# A helical minibinder against a Limnobacter thioredoxin family protein

This site, on a thioredoxin family protein from unclassified Limnobacter, mixes hydrophobic side chains with acidic and basic ones, many of them on loops. A binder has to cover the nonpolar surface without leaving polar groups cut off from both water and partners.

Target sequence: MTANYMNPANPTIENPLTPKYDLYLLCANWCRVCREFEELFRSVTNQFPEIRLNWIDIEENPEWEDKVIIESFPTLHIESRGISSRVIFSGAIEPDAQQLRRLIDSFTQTG

Starting binder, 67 residues: QRESYYNAYLIIREFRRELAGYLSPEQMAEVRRETARTLREEFAREEDLTADEILNVMAAIAARIAQ

The two are predicted to dock like this:
């Protein structure tokens, strides 16, 4: 961790343009409620440039069933990006924009 | 309703686990594609499916693909 405050690949000081976190919504395309969930959550994550929201259809991407315990439809799974990727959250989530915003604030320190 | 969709997923997952010993990876990929397409159509017609209805769908798909 040497003193390089300006990283060309990740200009985080003034305008963070590169996502630092991946939020995965794990569900199936045949689940109508889950598609509505995605729309709500995307409206929130669009306000956070460091967040990438990923919709994962587990029918087309079955490898996710080995990585994440699917506890509900949808299941929310959050990882940090980078060499030392870490799981920040994994589990059930309510369809609540404020709850999602509070969760994002808790690990991005934007509050 | 969320619980109904998740319960359908659990039934489907267990059925696919039993199939994994009998089908090739290519056949399993086809089972997954046909399951997704068929259930999207079935749930569009009805809000809920019973366990028997789900198992009947899965059995029909497996029979077509495993022949």
């Amino acid at each position: 961790m040497t003193a390089n405050y300006m990283n060309p690949a990740n200009p985080t000081i003034e305008n963070p343009l590169t996502p630092k976190y991946d939020l995965y919504l794990l569900c199936a395309n045949w689940c109508r409620v889950c598609r509505e969930f995605e729309e709500l959550f995307r409206s929130v994550t669009n306000q956070f440039p460091e967040i990438r929201l990923n919709w994962i259809d587990i029918e087309e991407n079955p490898e996710w069933e080995d990585k994440v315990i699917i506890e509900s439809f949808p299941t929310l799974h959050i990882e940090s990006r980078g060499i030392s990727s870490r799981v920040i959250f994994s589990g059930a989530i309510e369809p609540d924009a404020q709850q999602l915003r509070r969760l994002i604030d808790s690990f991005t320190q934007t509050g | 309703q969320r619980e109904s969709y998740y319960n359908a997923y659990l039934i489907i997952r267990e059925f696919r686990r039993e199939l994994a010993g009998y089908l090739s990876p290519e056949q399993m990929a086809e089972v997954r594609r046909e399951t997704a397409r068929t259930l999207r159509e079935e749930f569009a017609r009805e809000e809920d499916l019973t366990a028997d209805e789900i198992l009947n769908v899965m059995a029909a798909i497996a029979a077509r693909i495993a022949q």

All structures and binding effects here come from computation, not from measurement. Each trial makes one mutation in the baseline, the best design so far, and the mutation is kept only if computed binding goes up.

## Helix 1 side chains

Trial 1 puts aspartate in place of binder Tyr6, which lies against target Ile70, Glu71, Ser72 and Phe73 and hydrogen-bonds to the Ile70 backbone. Computed binding holds about level. Asp6 touches only Ser72, but binder Leu10 now meets Glu71 and binder Arg13 takes over the backbone bond, which may compensate.

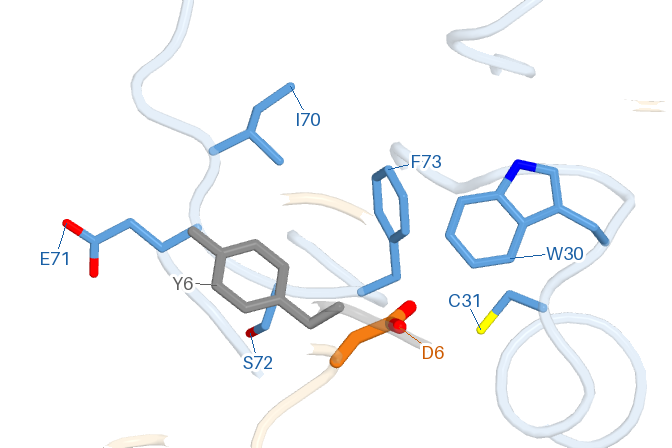
Aspartate (orange) in place of binder Tyr6 (gray), with target residues in blue, including Ile70, Glu71, Ser72 and Phe73. Only one of the repeated predictions is pictured each time, with dashes for its possible hydrogen bonds; the text follows the consensus of the predictions, so the two can differ.

Trial 2 tests methionine in place of binder Arg16, which forms salt bridges with target Glu59 and Glu65. Computed binding goes down. Met16 finds no lasting partner, and although binder Arg13 picks up Glu65, that apparently cannot replace a positive charge shared between both acids.

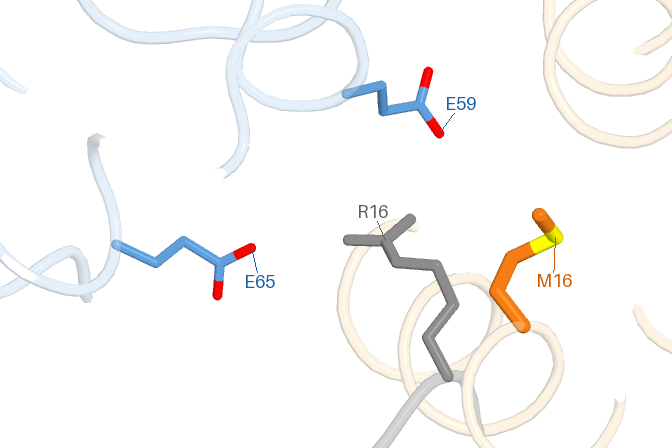
Methionine in place of binder Arg16, with target Glu59 and Glu65.

In trial 3, methionine stands in place of binder Tyr9, which contacts target Trp30, Ile58, Glu65, Ile70 and Phe73 and hydrogen-bonds to Glu65. Computed binding goes down sharply, and the binder can no longer be placed reliably. Methionine has neither the broad ring nor the hydroxyl that probably anchor this position.

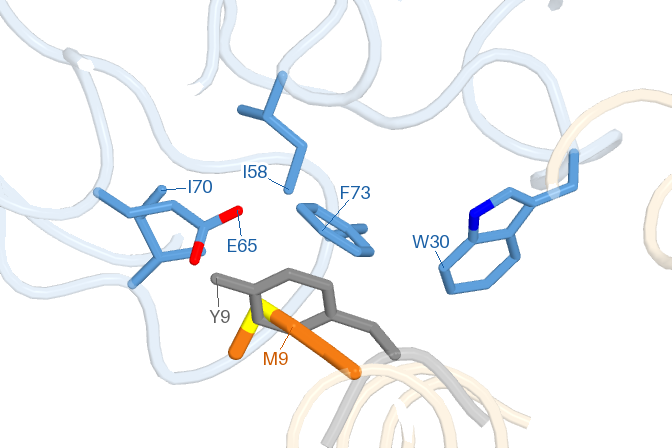
Methionine in place of binder Tyr9, with target Trp30, Ile58, Glu65, Ile70 and Phe73.

## The middle of helix 2

Trial 4 puts phenylalanine in place of binder Ala36, which rests on target Glu59. Computed binding goes down. The ring reaches target Asn29 and Trp30, while binder Arg32 leaves target Pro62 and binder Arg40 loses its bond to the Asn29 backbone. A bulky nonpolar group may fit poorly beside the acid.

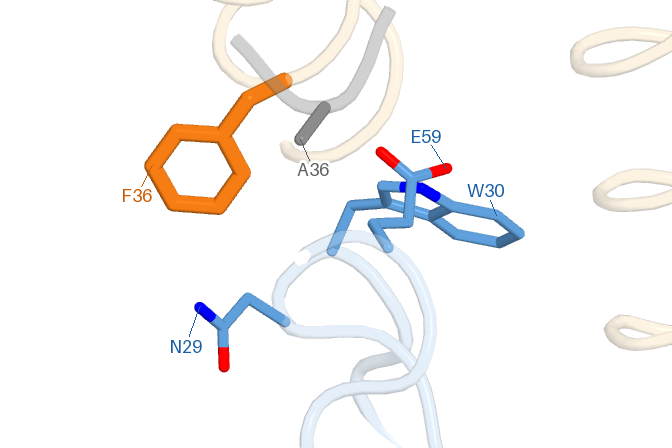
Phenylalanine in place of binder Ala36, with target Asn29, Trp30 and Glu59.

Trial 5 tries serine in place of the same Ala36, next to target Glu59. Computed binding goes up, and Ser36 joins the baseline. Serine only grazes target Trp30, Asp57 and Glu59, while binder Arg40 trades its Asn29 bond for contact with target Arg35. A compact polar group plausibly suits these acidic surroundings.

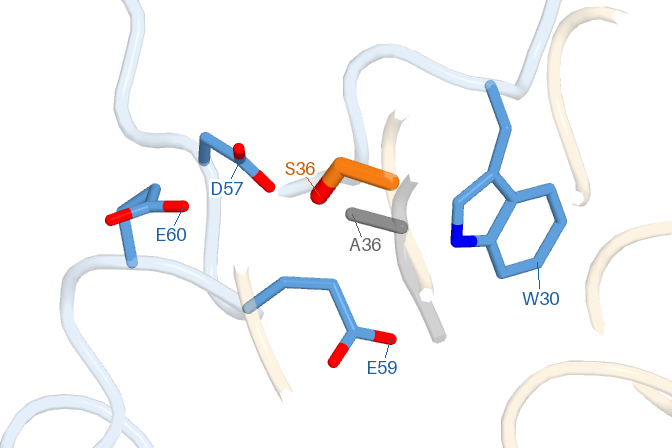
Serine in place of binder Ala36, with target Trp30, Asp57, Glu59 and Glu60.

## The N-terminus and the paired helices

Trial 6 places asparagine where the binder has Arg2, which touches target Val33 and Phe37, bonds to the Ile93 backbone and pairs with Glu94. Computed binding is essentially unchanged. Asn2 merely brushes target Val33 and Phe73, suggesting that the terminal contacts contribute little.

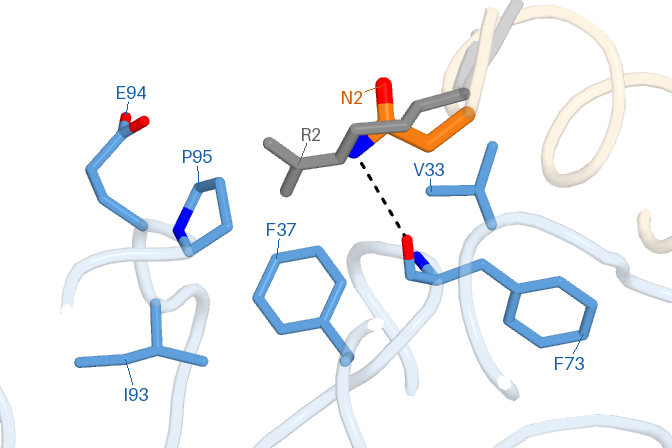
Asparagine in place of binder Arg2, with target Val33, Phe37, Phe73, Ile93 and Glu94.

Trial 7 has alanine in place of binder Glu42, which has no stable target contact. Computed binding stays about the same, and alanine finds no partner either.

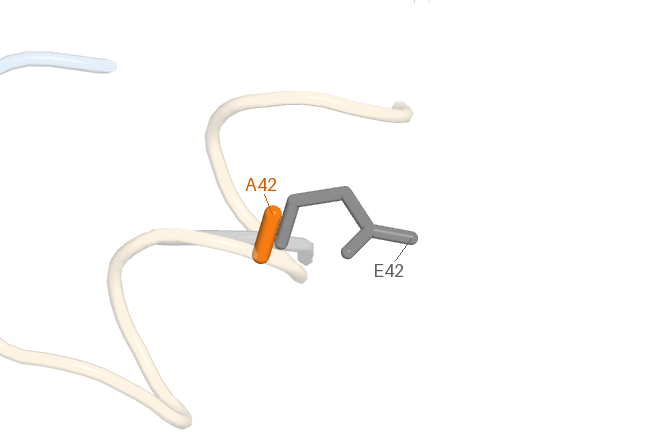
Alanine in place of binder Glu42, with no target residue near enough to draw.

Trial 8 tests arginine in place of binder Tyr9, the ring that sits among target Trp30, Ile58, Ile70 and Phe73 and bonds to Glu65. Computed binding goes far down, with no dependable model of the complex. A possible charge pair with Glu65 seems no substitute for aromatic packing.

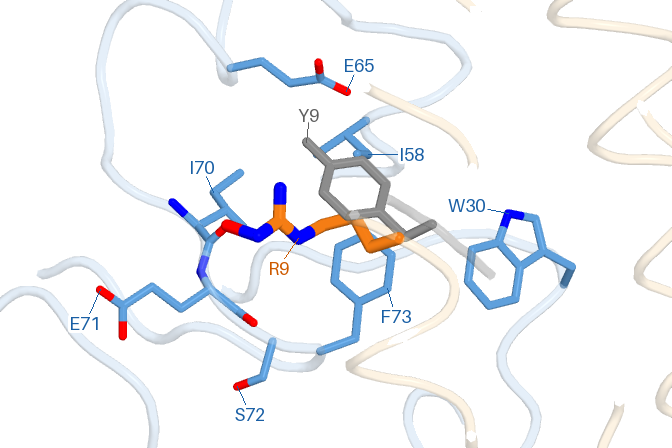
Arginine in place of binder Tyr9, with target Trp30, Ile58, Glu65, Ile70 and Phe73.

Trial 9 puts valine in place of binder Ile12, which leans on target Trp30. There is little change in computed binding. Val12 leaves the ring and just reaches target Glu59; the other binder residues around Trp30 may cover it well enough.

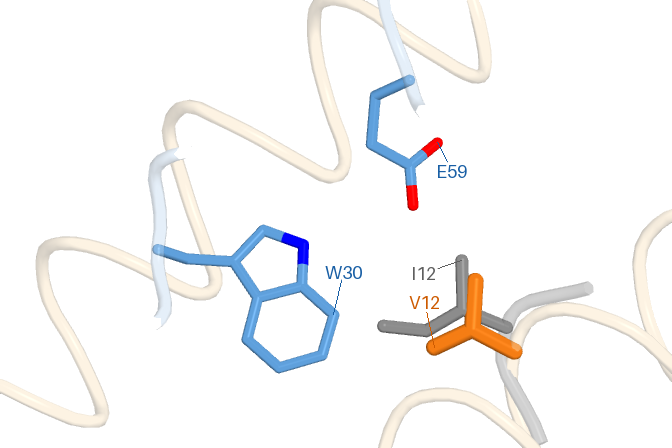
Valine in place of binder Ile12, with target Trp30 and Glu59.

## The interface rim and the scaffold behind it

In trial 10, aspartate goes in place of binder Ala44, a helix 2 residue with no persistent target contact. Computed binding goes up, so Asp44 is carried forward. It forms a salt bridge with target Arg35, which apparently outweighs binder Arg2 letting go of target Val33, Ile93 and Glu94. It may also offset repulsion between Arg35 and binder Arg40.

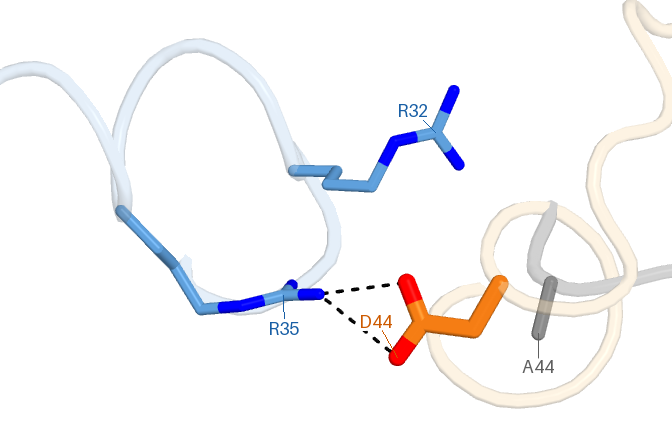
Aspartate in place of binder Ala44, with target Arg32 and Arg35.

Trial 11 tries lysine in place of binder Tyr6, which lines the target loop from Ile70 to Phe73 and bonds to its backbone. Computed binding goes down. Lys6 pairs with target Glu94, and binder Leu10 and Arg13 take up the loop as they do with aspartate. Here, though, binder Tyr5 loses target Trp30 and binder Arg32 loses a bond to the target Glu59 backbone, which may explain the difference.

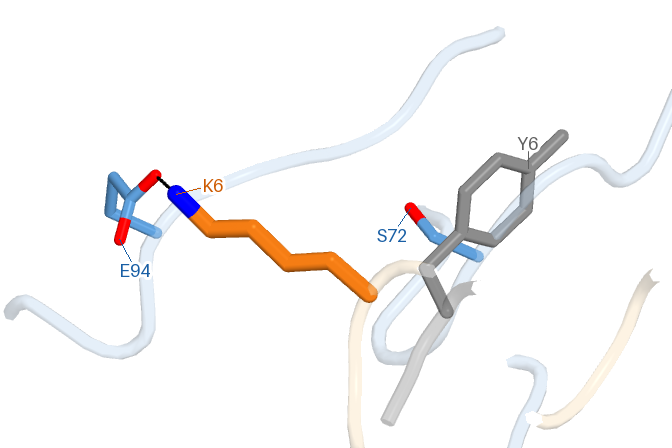
Lysine in place of binder Tyr6, with the old binder laid onto the new pose beside target Ser72 and Glu94.

Trial 12 puts leucine in place of binder Met58, on helix 3 and without a regular target partner. Computed binding holds steady. Leucine, similarly hydrophobic, also stays out of the interface.

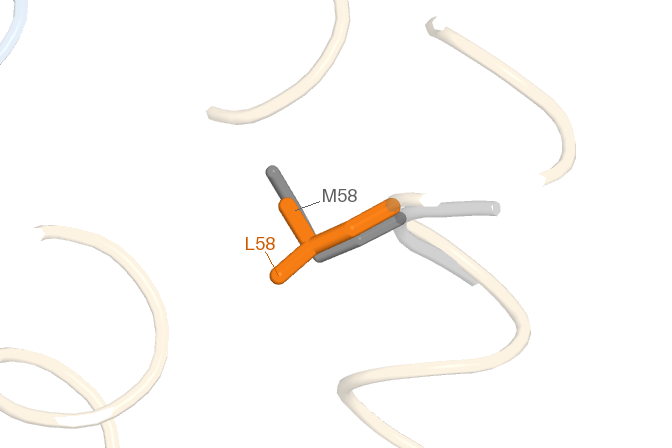
Leucine in place of binder Met58, with no target residue near enough to draw.

Trial 13 has glutamate in place of binder Arg13, which lies against target Glu65. With this mutation computed binding goes down. Glu13 makes no lasting contact, binder Tyr9 loses its packing against Glu65, and binder Arg32 loses its bond to target Glu59. Repulsion between Glu13 and Glu65 is a likely cause.

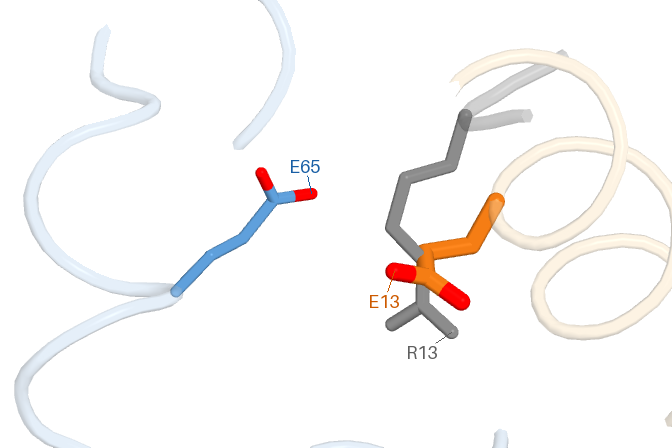
Glutamate in place of binder Arg13, with target Glu65.

Trial 14 tests phenylalanine in place of binder Asp44, the partner of target Arg35. Computed binding goes down. The ring settles on nothing, and binder Arg2 regaining target Val33 and Glu94 does not appear to repay the lost salt bridge.

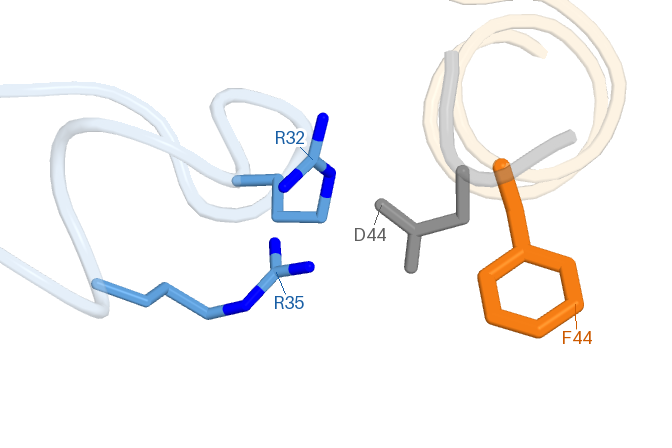
Phenylalanine in place of binder Asp44, with target Arg32 and Arg35.

Trial 15 puts isoleucine in place of binder Glu46, a loop residue with no stable hold on the target. Computed binding goes down. Ile46 reaches target Trp30, but binder Phe43 leaves that ring and binder Asp44 parts from target Arg35. The new contact seems to displace more useful ones.

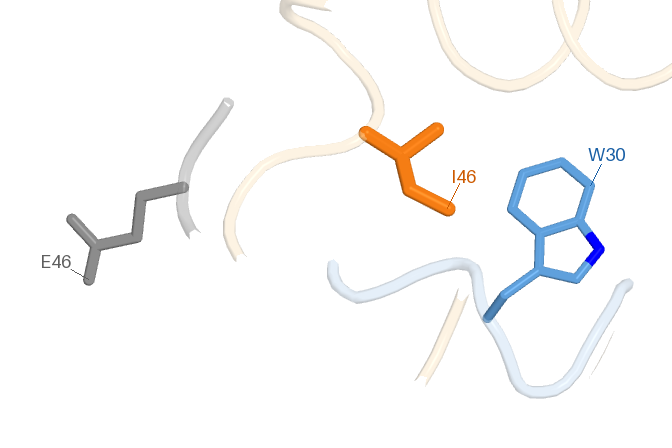
Isoleucine in place of binder Glu46, with the old binder laid onto the new pose beside target Trp30.

## Around target Trp30

Trial 16 tries asparagine in place of binder Ser36, which lightly touches target Trp30, Asp57, Glu59 and Glu60. Computed binding goes up, and Asn36 enters the baseline. It hydrogen-bonds to Asp57 and rests against Glu59. The amide probably supplies reach that serine lacks, without the bulk of phenylalanine.

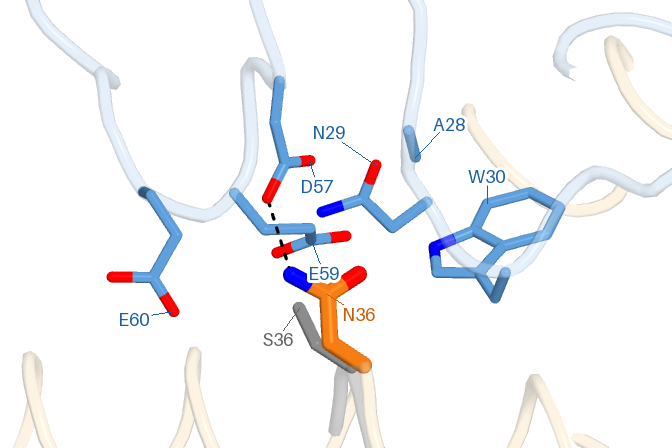
Asparagine in place of binder Ser36, with target Trp30, Asp57, Glu59 and Glu60.

In trial 17, arginine stands in place of binder Tyr5, which covers target Trp30, Cys31 and Val33. Computed binding goes down. Arg5 has no steady partner, and helix 1 rearranges its contacts: binder Tyr6 loses target Ile70 and Glu71, while binder Asn7 picks up Glu71 and Ser72. The nonpolar patch likely prefers a ring to a charge.

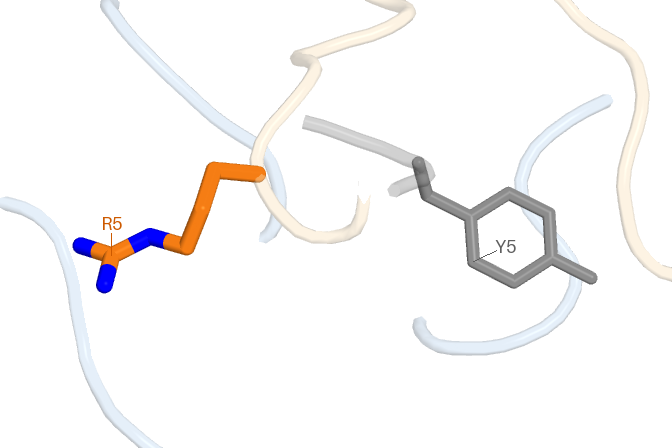
Arginine in place of binder Tyr5, with the old binder laid onto the new pose and no target residue near enough to draw.

Trial 18 puts leucine in place of binder Phe43, which sits against target Trp30. Computed binding goes down steeply. Leu43 still touches Trp30, and binder Tyr9 loses target Ile70. Ring-to-ring packing may matter, but the contacts do not explain so large a drop.

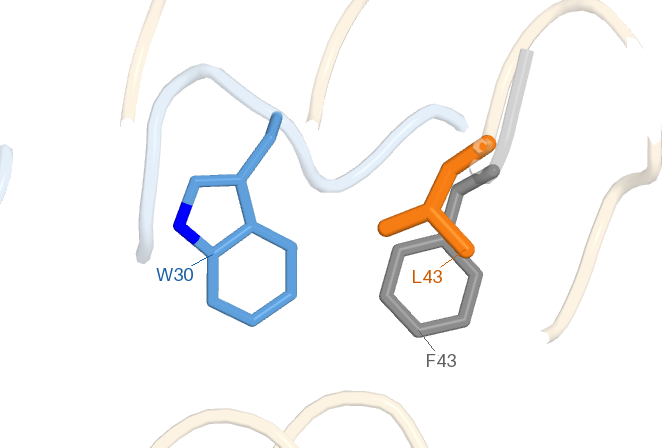
Leucine in place of binder Phe43, with target Trp30.

## The whole interface

The best design comes from trial 16. It carries asparagine in place of Ala36 and aspartate in place of Ala44, and its computed binding is far above that of the start, with a confidently predicted interface.

Final binder: QRESYYNAYLIIREFRRELAGYLSPEQMAEVRRETNRTLREEFDREEDLTADEILNVMAAIAARIAQ

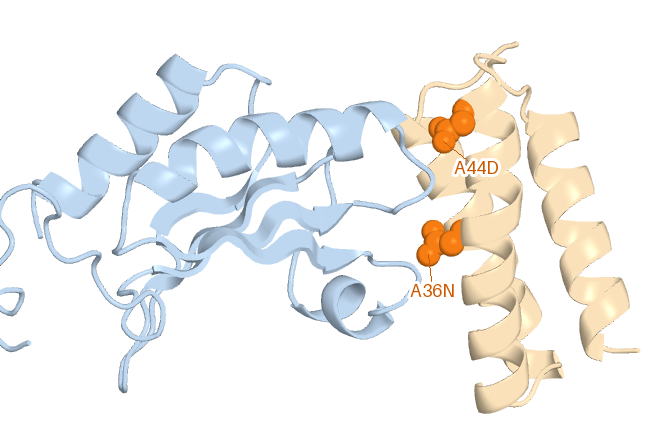
The final complex, with the target pale blue, the binder pale orange, and the changed side chains Asn36 and Asp44 as orange spheres.

The predictions favor aromatic side chains around target Trp30: binder Tyr5 and, above all, Tyr9 and Phe43, with Tyr9 also bonding to target Glu65. Binder Ala8, Ile12, Leu39 and Arg40 complete the cover.

Around this core they favor matched polar groups: binder Arg16 between target Glu59 and Glu65, arginine over glutamate at binder position 13, a compact hydrogen-bond donor at 36 for target Asp57, and an acid at 44 for target Arg35. Binder positions 2, 12, 42 and 58 tolerate the mutations tried, and position 6 accepts aspartate but not lysine.

The predictions argue against replacing the core rings with aliphatic or charged side chains, placing bulky nonpolar groups at binder positions 36 or 44, or adding a contact with target Trp30 at the expense of established ones.